# Mutating a minibinder against a phage tail assembly protein

The target was a phage tail assembly protein from Ignatzschineria, or possibly one domain of it: MDQSKFTFDLFDGIPLEKDGETTYQKRVEFKALTAGEIFSAQDRSEEVRKTEDGYELIVSPTKLSREIIRLSVRRIGDIDGLSLAVMGKMTSRDLEHLYAKHEEFQGLDNALLQKRTEGAKKLGKQ

The starting binder was this 66-residue miniprotein: SSERLERFRAEYPDDARAYEEVTGRSLEEFERRFAESAKGIKNPDLAMGIRAFAARAFIQIARLQQ

A model of the two together, with the target as the first chain:
Amino acid sequence: MDQSKFTFDLFDGIPLEKDGETTYQKRVEFKALTAGEIFSAQDRSEEVRKTEDGYELIVSPTKLSREIIRLSVRRIGDIDGLSLAVMGKMTSRDLEHLYAKHEEFQGLDNALLQKRTEGAKKLGKQ
Amino acid sequence: SSERLERFRAEYPDDARAYEEVTGRSLEEFERRFAESAKGIKNPDLAMGIRAFAARAFIQIARLQQ
């Protein structure tokens, strides 16, 4: 599990031009982030915001999400990584699917722990 | 808004709890900033997923800094 890849397919896929042809890349593989990647995502998501007391440096929540999920992609089909430009070509339902599947990816270890504690069946409805 | 925050607490209770405990910041402040950041996101289910992901990212960052 943590040494094997977690994969799933996009619904629509991402266009890739190769040898004059366009193919649609669908197979997403996630990876764990390094600390450096997490700090880079934070740095790229910083914004200066004006307040009553002066200026404040904040981390934009949506930019942070975008950077973290983007860096979590090892590959999509033949596309290595996920640039902002490539991410911008995704359909809305594929983007939603990506976030939902990453939640599943992060939750695998939690699911094992919950089975041991006999868990909370009420949370099993999706 | 309050409705979106209540939905987040209901659907992601462990994340909601961990956010406040680990970051030391309130979920109300988080939601205010998320809502400002997310004004262009029209799909509410997508916005909820991105919200949860952002909360987890802030938790992860805070843990790395401890």

The site was mostly helical, with a strand along one edge. Binder helix 4 lay across a largely hydrophobic surface, running from target L95 and Y99, past I68, I69 and L64, to I38 and F39. Binder helix 3 met the target stretch from E56 to T62, and the acidic target residues E96 and E103 lined another edge. All structures and binding effects here were computed rather than measured, and the predictions may be mistaken.

## Design 1: R33P+A38Q+L64Y

With R33P+A38Q+L64Y introduced, the predicted verdict was a large impairment. The model could no longer place the binder reliably. Binder R33 had formed a salt bridge with target E56 and leaned on I58, binder A38 had grazed target T62, and binder L64 had rested against target A35, I38 and F39. Proline removes the charge and tends to disrupt a helix, making it a plausible but unisolated cause.

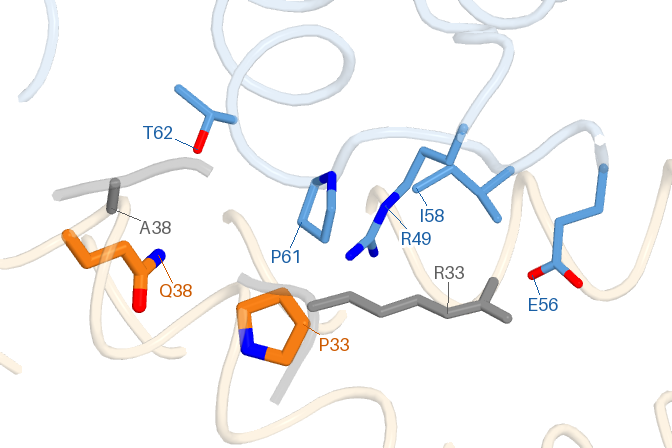
R33P and A38Q near target E56, I58 and T62, with old side chains gray, new ones orange and target residues blue. Here and below, any dashes link polar atoms that lie close in one sampled model; the description keeps to bonds found in a majority of the models.

## Design 2: A54L+R56E+I61Y

According to the structural model, A54L+R56E+I61Y sharply decreased binding, leaving no dependable pose. Binder A54 had sat against target P61, binder R56 had paired with target E103, and binder I61 had nestled among target I38, Q42 and L64. Charge reversal beside E103 could be repulsive, and either larger side chain could crowd the interface.

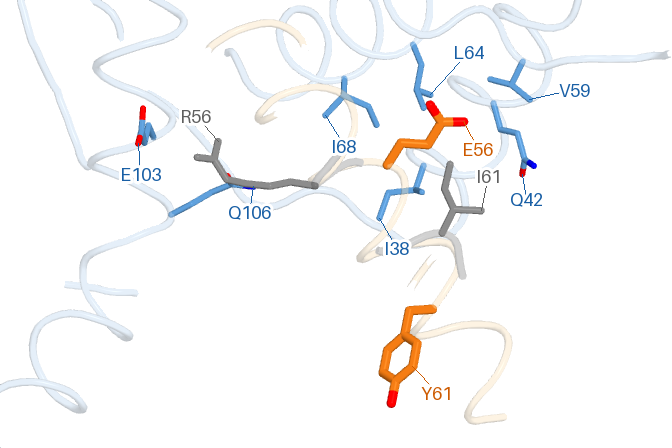
R56E and I61Y, laid onto the earlier pose, near target I38, Q42, L64 and E103.

## Design 3: Q65R

For the Q65R variant, the interface was predicted to bind about as well as before. Binder Q65 had only brushed target F39 and Q42, whereas arginine lay against F39 and hydrogen-bonded to Q42. Such contacts at the end of a helix may be too exposed to add much. The mutation was not kept.

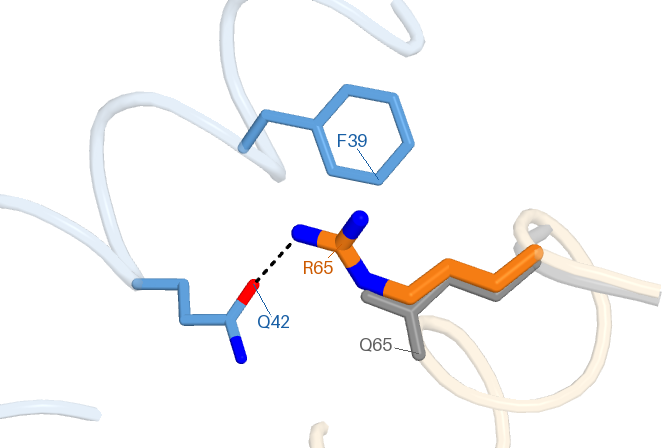
Q65R beside target F39 and Q42.

## Design 4: A10R

For A10R, the computed verdict was neutral. Binder position 10, in helix 1, made no lasting target contact as either alanine or arginine. Binder Q65 settled against target F39, without evident benefit, and the starting sequence remained the best design so far.

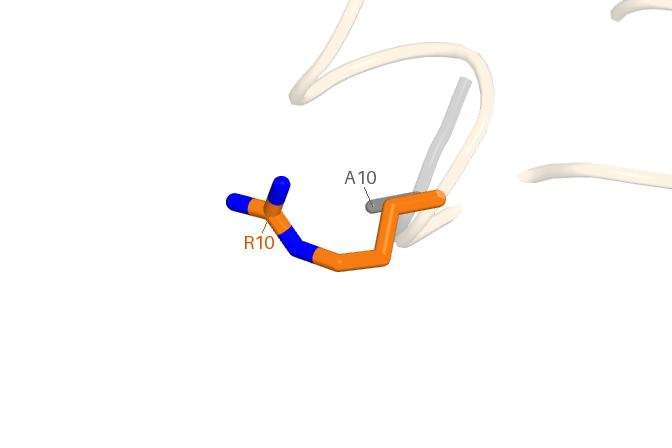
A10R, with no target residue near enough to be drawn.

## Design 5: S37H

Introducing S37H brought a severe predicted impairment, and the binding pose became uncertain. Binder S37, in helix 3, had hydrogen-bonded to target S60 and T62 and fitted closely against T62, with the backbones of both chains joining the network. A small hydroxyl suits such close quarters, and a histidine ring probably could neither fit nor reproduce that geometry.

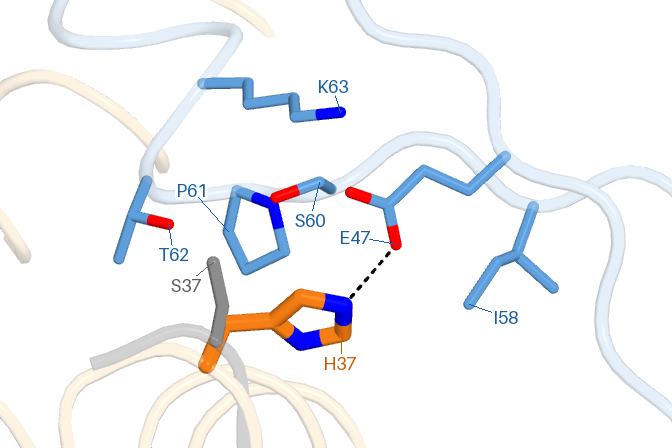
S37H beside target S60, P61, T62 and K63.

## Design 6: D45Q+F53M+I61F

In the structural model, D45Q+F53M+I61F greatly decreased binding. Binder Q45 removed the like-charge encounter between D45 and target E96 but made no steady contact. Binder M53 kept the phenylalanine's target partners, S65, I68, I69, Y99 and H102, and binder A57 gained target I68. Binder F61 still met target I38 and Q42 but exchanged L64 for F39. That ring may have fitted poorly, though these modest changes did not explain so large a loss.

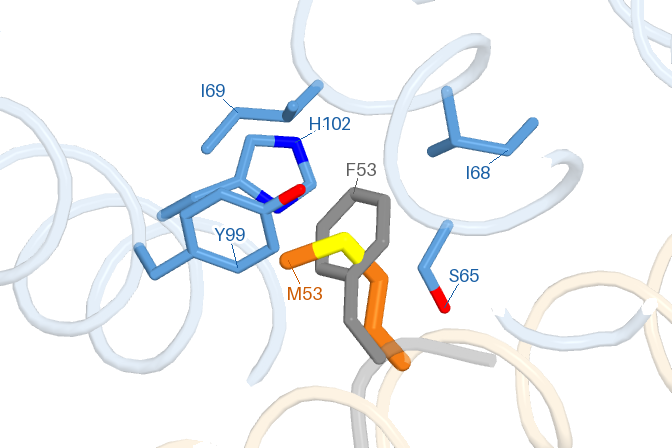
F53M among target S65, I68, I69, Y99 and H102.

## Design 7: E36D+S37G+N43L

The E36D+S37G+N43L variant was predicted to bind far worse, with no trustworthy pose. Binder E36 had only skimmed target R49, as had binder N43 with target S92 and E96. Glycine removed the hydroxyl of binder S37 and is also a poor helix former. Given S37H, losing the serine's bonds to target S60 and T62 seemed the likeliest cause, although the other mutations may have contributed.

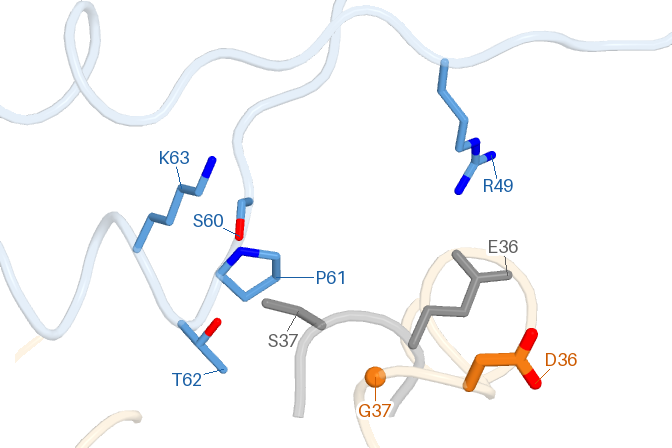
S37G and E36D, laid onto the earlier pose, near target R49, S60 and T62.

## Design 8: R33W+F34L+D45R

Looking at R33W+F34L+D45R, the predicted verdict was strongly unfavorable, and the model found no convincing placement. Tryptophan could not replace the salt bridge from binder R33 to target E56, and leucine removed the ring of binder F34 that had covered target P61 and T62. Arginine at binder position 45 might have complemented target E96, but any benefit was impossible to separate out.

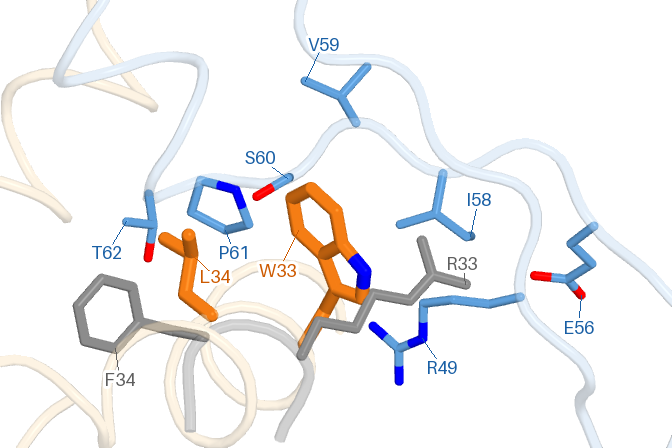
R33W and F34L near target E56, I58, P61 and T62.

## Design 9: I61L

When I61L was introduced, the predicted verdict was essentially no change. Leucine at binder position 61 touched the same target residues as isoleucine, I38, Q42 and L64. This patch apparently accepted either shape of a medium-sized aliphatic side chain. Isoleucine stayed.

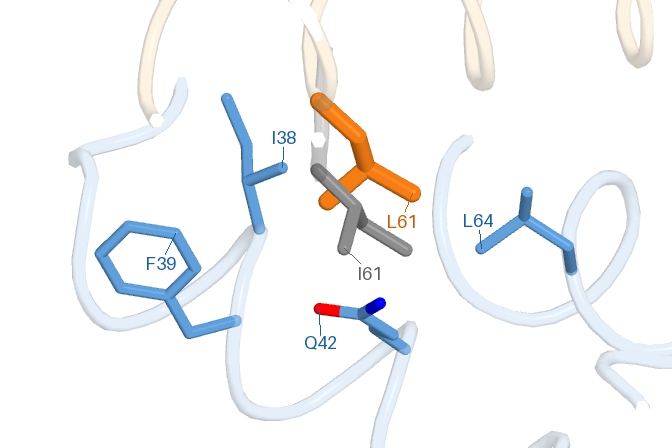
I61L among target I38, F39, Q42 and L64.

## Design 10: R32N+E36L+I61V

According to the model, R32N+E36L+I61V markedly decreased binding and left the pose unresolved. Binder R32 had no persistent target contact, and binder E36 only a marginal one with target R49. Valine may have underfilled the space that binder I61 occupied against target I38, Q42 and L64. Alternatively, the other mutations may have unsettled helix 3, where asparagine is a weak helix former.

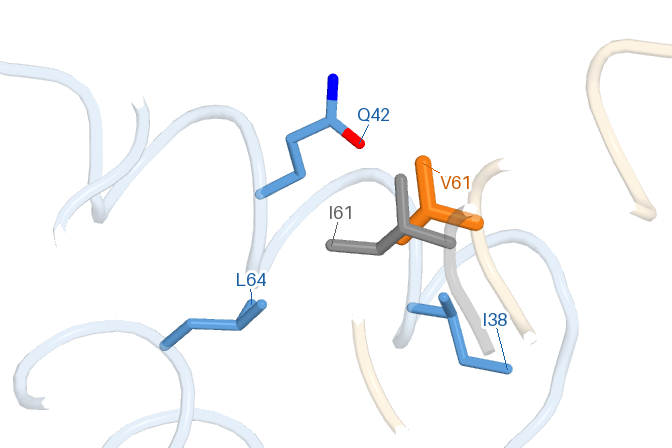
I61V beside target I38, Q42 and L64.

## Design 11: G49K

For the G49K variant, the interface was predicted to bind far better. Binder G49, in helix 4, had offered the target no steady contact, whereas lysine lay along target E96, Y99 and A100. Its long hydrocarbon stem probably covered unused surface while bringing a positive charge toward the acidic edge. Replacing glycine may also have steadied the helix. This became the best design so far, and G49K was carried forward.

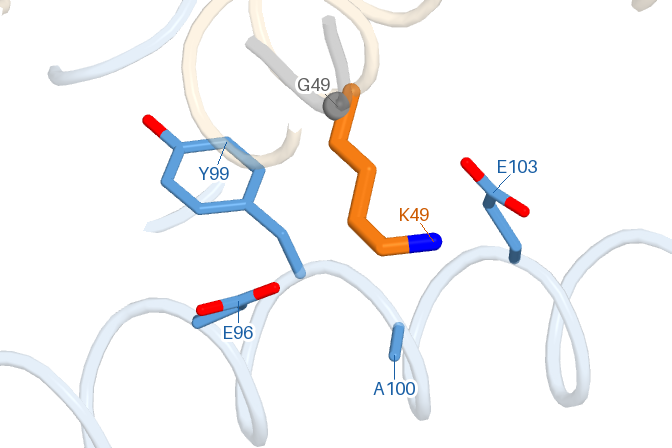
G49K near target E96, Y99, A100 and E103.

## Design 12: D45E

For D45E, added to the G49K binder, the computed verdict was neutral. Binder D45 had held its negative charge close to target E96, while glutamate made only glancing contact with it. Any repulsion there was presumably minor, and the mutation was not kept.

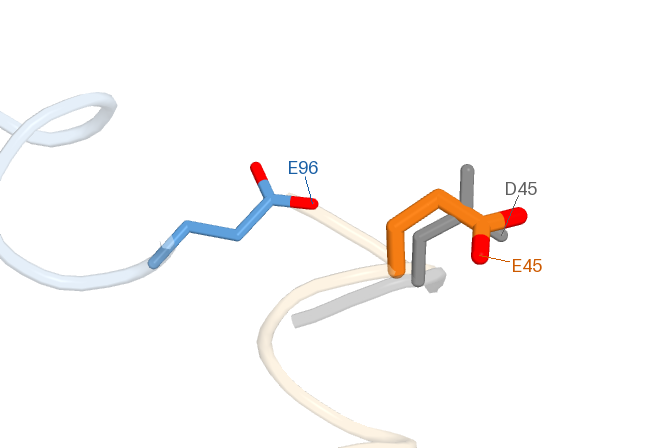
D45E beside target E96.

## Design 13: K49R+F58L+Q60R

With K49R+F58L+Q60R introduced, the predicted verdict was a large impairment. Binder R49 retained the lysine's packing on target Y99 and A100 and formed salt bridges with E96 and E103. Binder R60 touched target I38, as glutamine had. However, binder L58 reached only target L64, where phenylalanine had also covered V59 and P61, and binder S37 lost its hydrogen bond to target S60. Those losses may have outweighed the new charge pairs. The G49K binder remained the best design so far.

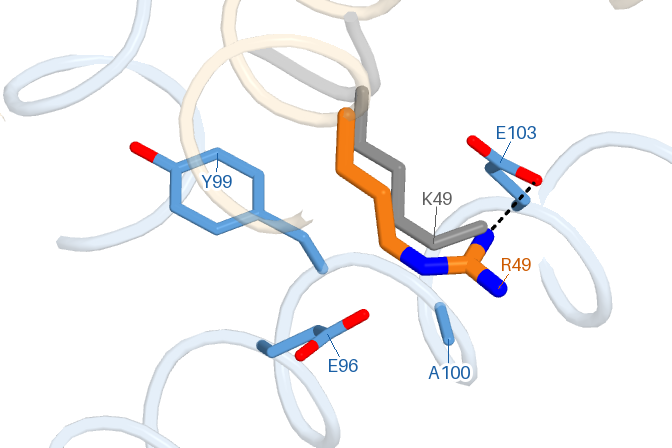
K49R near target E96, Y99, A100 and E103.

## Design 14: Q65R

According to the structural model, Q65R left binding by the G49K binder about the same. Binder Q65 already rested on target F39, and arginine preserved that contact while adding a hydrogen bond to target Q42. As before, the extra bond brought no clear gain, and the mutation was set aside.

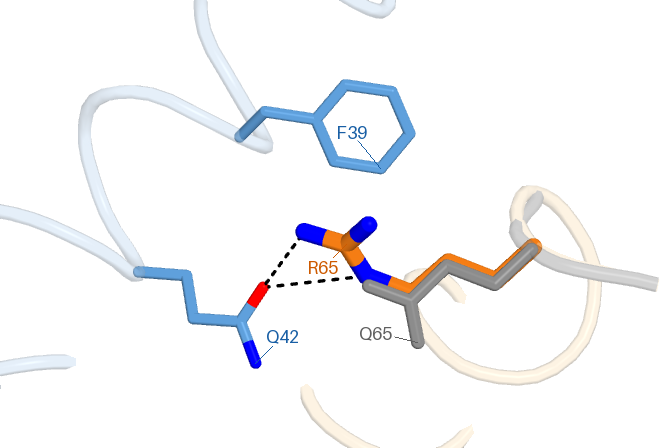
Q65R beside target F39 and Q42.

## Design 15: D45E+F53T+Q65R

The D45E+F53T+Q65R variant was predicted to bind better. Binder E45 eased the close approach to target E96, and binder R65 hydrogen-bonded to target Q42. Binder T53 kept the phenylalanine's contacts with target S65, I68, I69 and Y99 but gave up H102. Binder A57 gained target I68, while binder R33 left target I58 and the backbone of binder A54 lost its bond to target S65.

The smaller threonine may have let helix 4 settle differently. D45E and Q65R had each been neutral alone, which pointed toward F53T, but it was never tested singly and the mutations may have cooperated. All three were carried forward in the new best design so far.

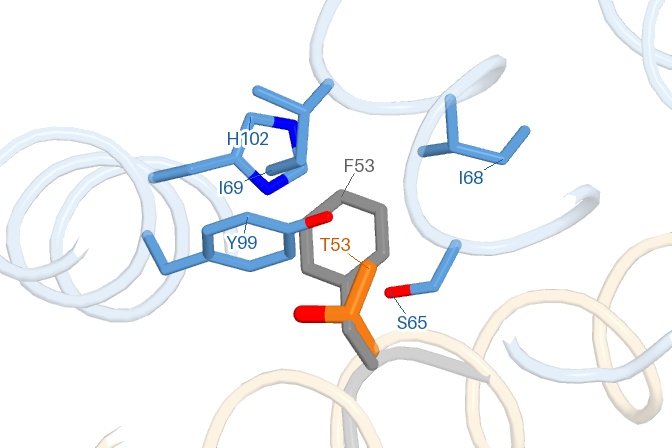
F53T among target S65, I68, I69, Y99 and H102.

## Design 16: F30L+K49R+Q60L

Looking at F30L+K49R+Q60L, the predicted verdict was strongly unfavorable. Binder L30 packed against target P61, which phenylalanine had only grazed. Binder K49 had by now formed a salt bridge with target E103, and arginine kept this and the contacts with Y99 and A100, also packing on E103. Binder L60 brushed target I38 but lost glutamine's faint contact with Q106.

Binder I50 and A54 gained contacts with target S65, but helix 3 loosened: binder R33, F34 and S37 lost their links to target E56, T62 and S60, respectively. That loosening plausibly explained the decline, though no single mutation could be blamed.

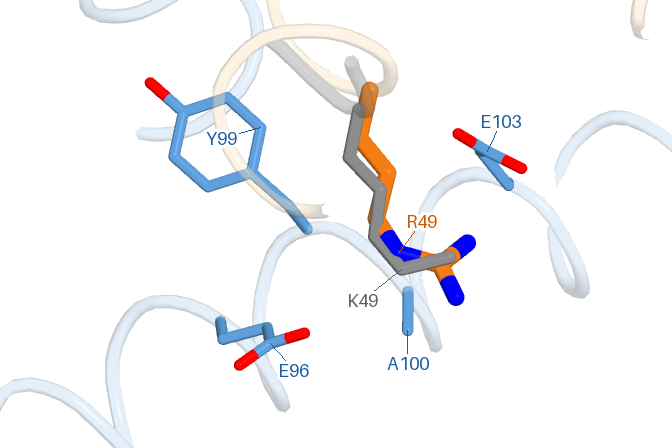
K49R beside target E96, Y99, A100 and E103.

## The final design and what the target wants

The best design overall was design 15, carrying D45E+G49K+F53T+Q65R, with a confidently modelled interface and far better predicted binding than the start: SSERLERFRAEYPDDARAYEEVTGRSLEEFERRFAESAKGIKNPELAMKIRATAARAFIQIARLRQ

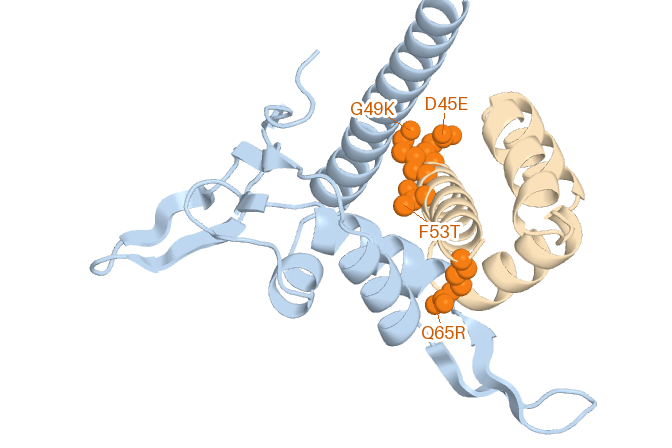
The final complex, with the target pale blue, the binder pale orange and the mutated side chains as orange spheres.

The predictions favored a mainly hydrophobic face on binder helix 4. Binder L46 and I50 covered target Y99, binder F58 spanned target V59, P61 and L64, and binder L64 met target A35, I38 and F39. Binder position 61 accepted isoleucine or leucine, and position 53 did not need a ring, with threonine serving in the final combination. The clearest single gain came from lysine at binder position 49, lying over target Y99 and A100 and ultimately pairing with E103, which binder Y12 also hydrogen-bonded.

On helix 3, the predictions favored keeping the small hydroxyl of binder S37 at target S60 and T62, supported by binder F34 on target P61 and binder R33 paired with target E56. The single mutations at binder positions 10, 45 and 65 mattered little.

The clearest thing to avoid was replacing binder S37. Aromatics or valine at binder position 61, leucine at 58, arginine at 49 and loss of arginine at 33 or 56 also accompanied large predicted losses, but only in combinations, so they warrant caution rather than exclusion.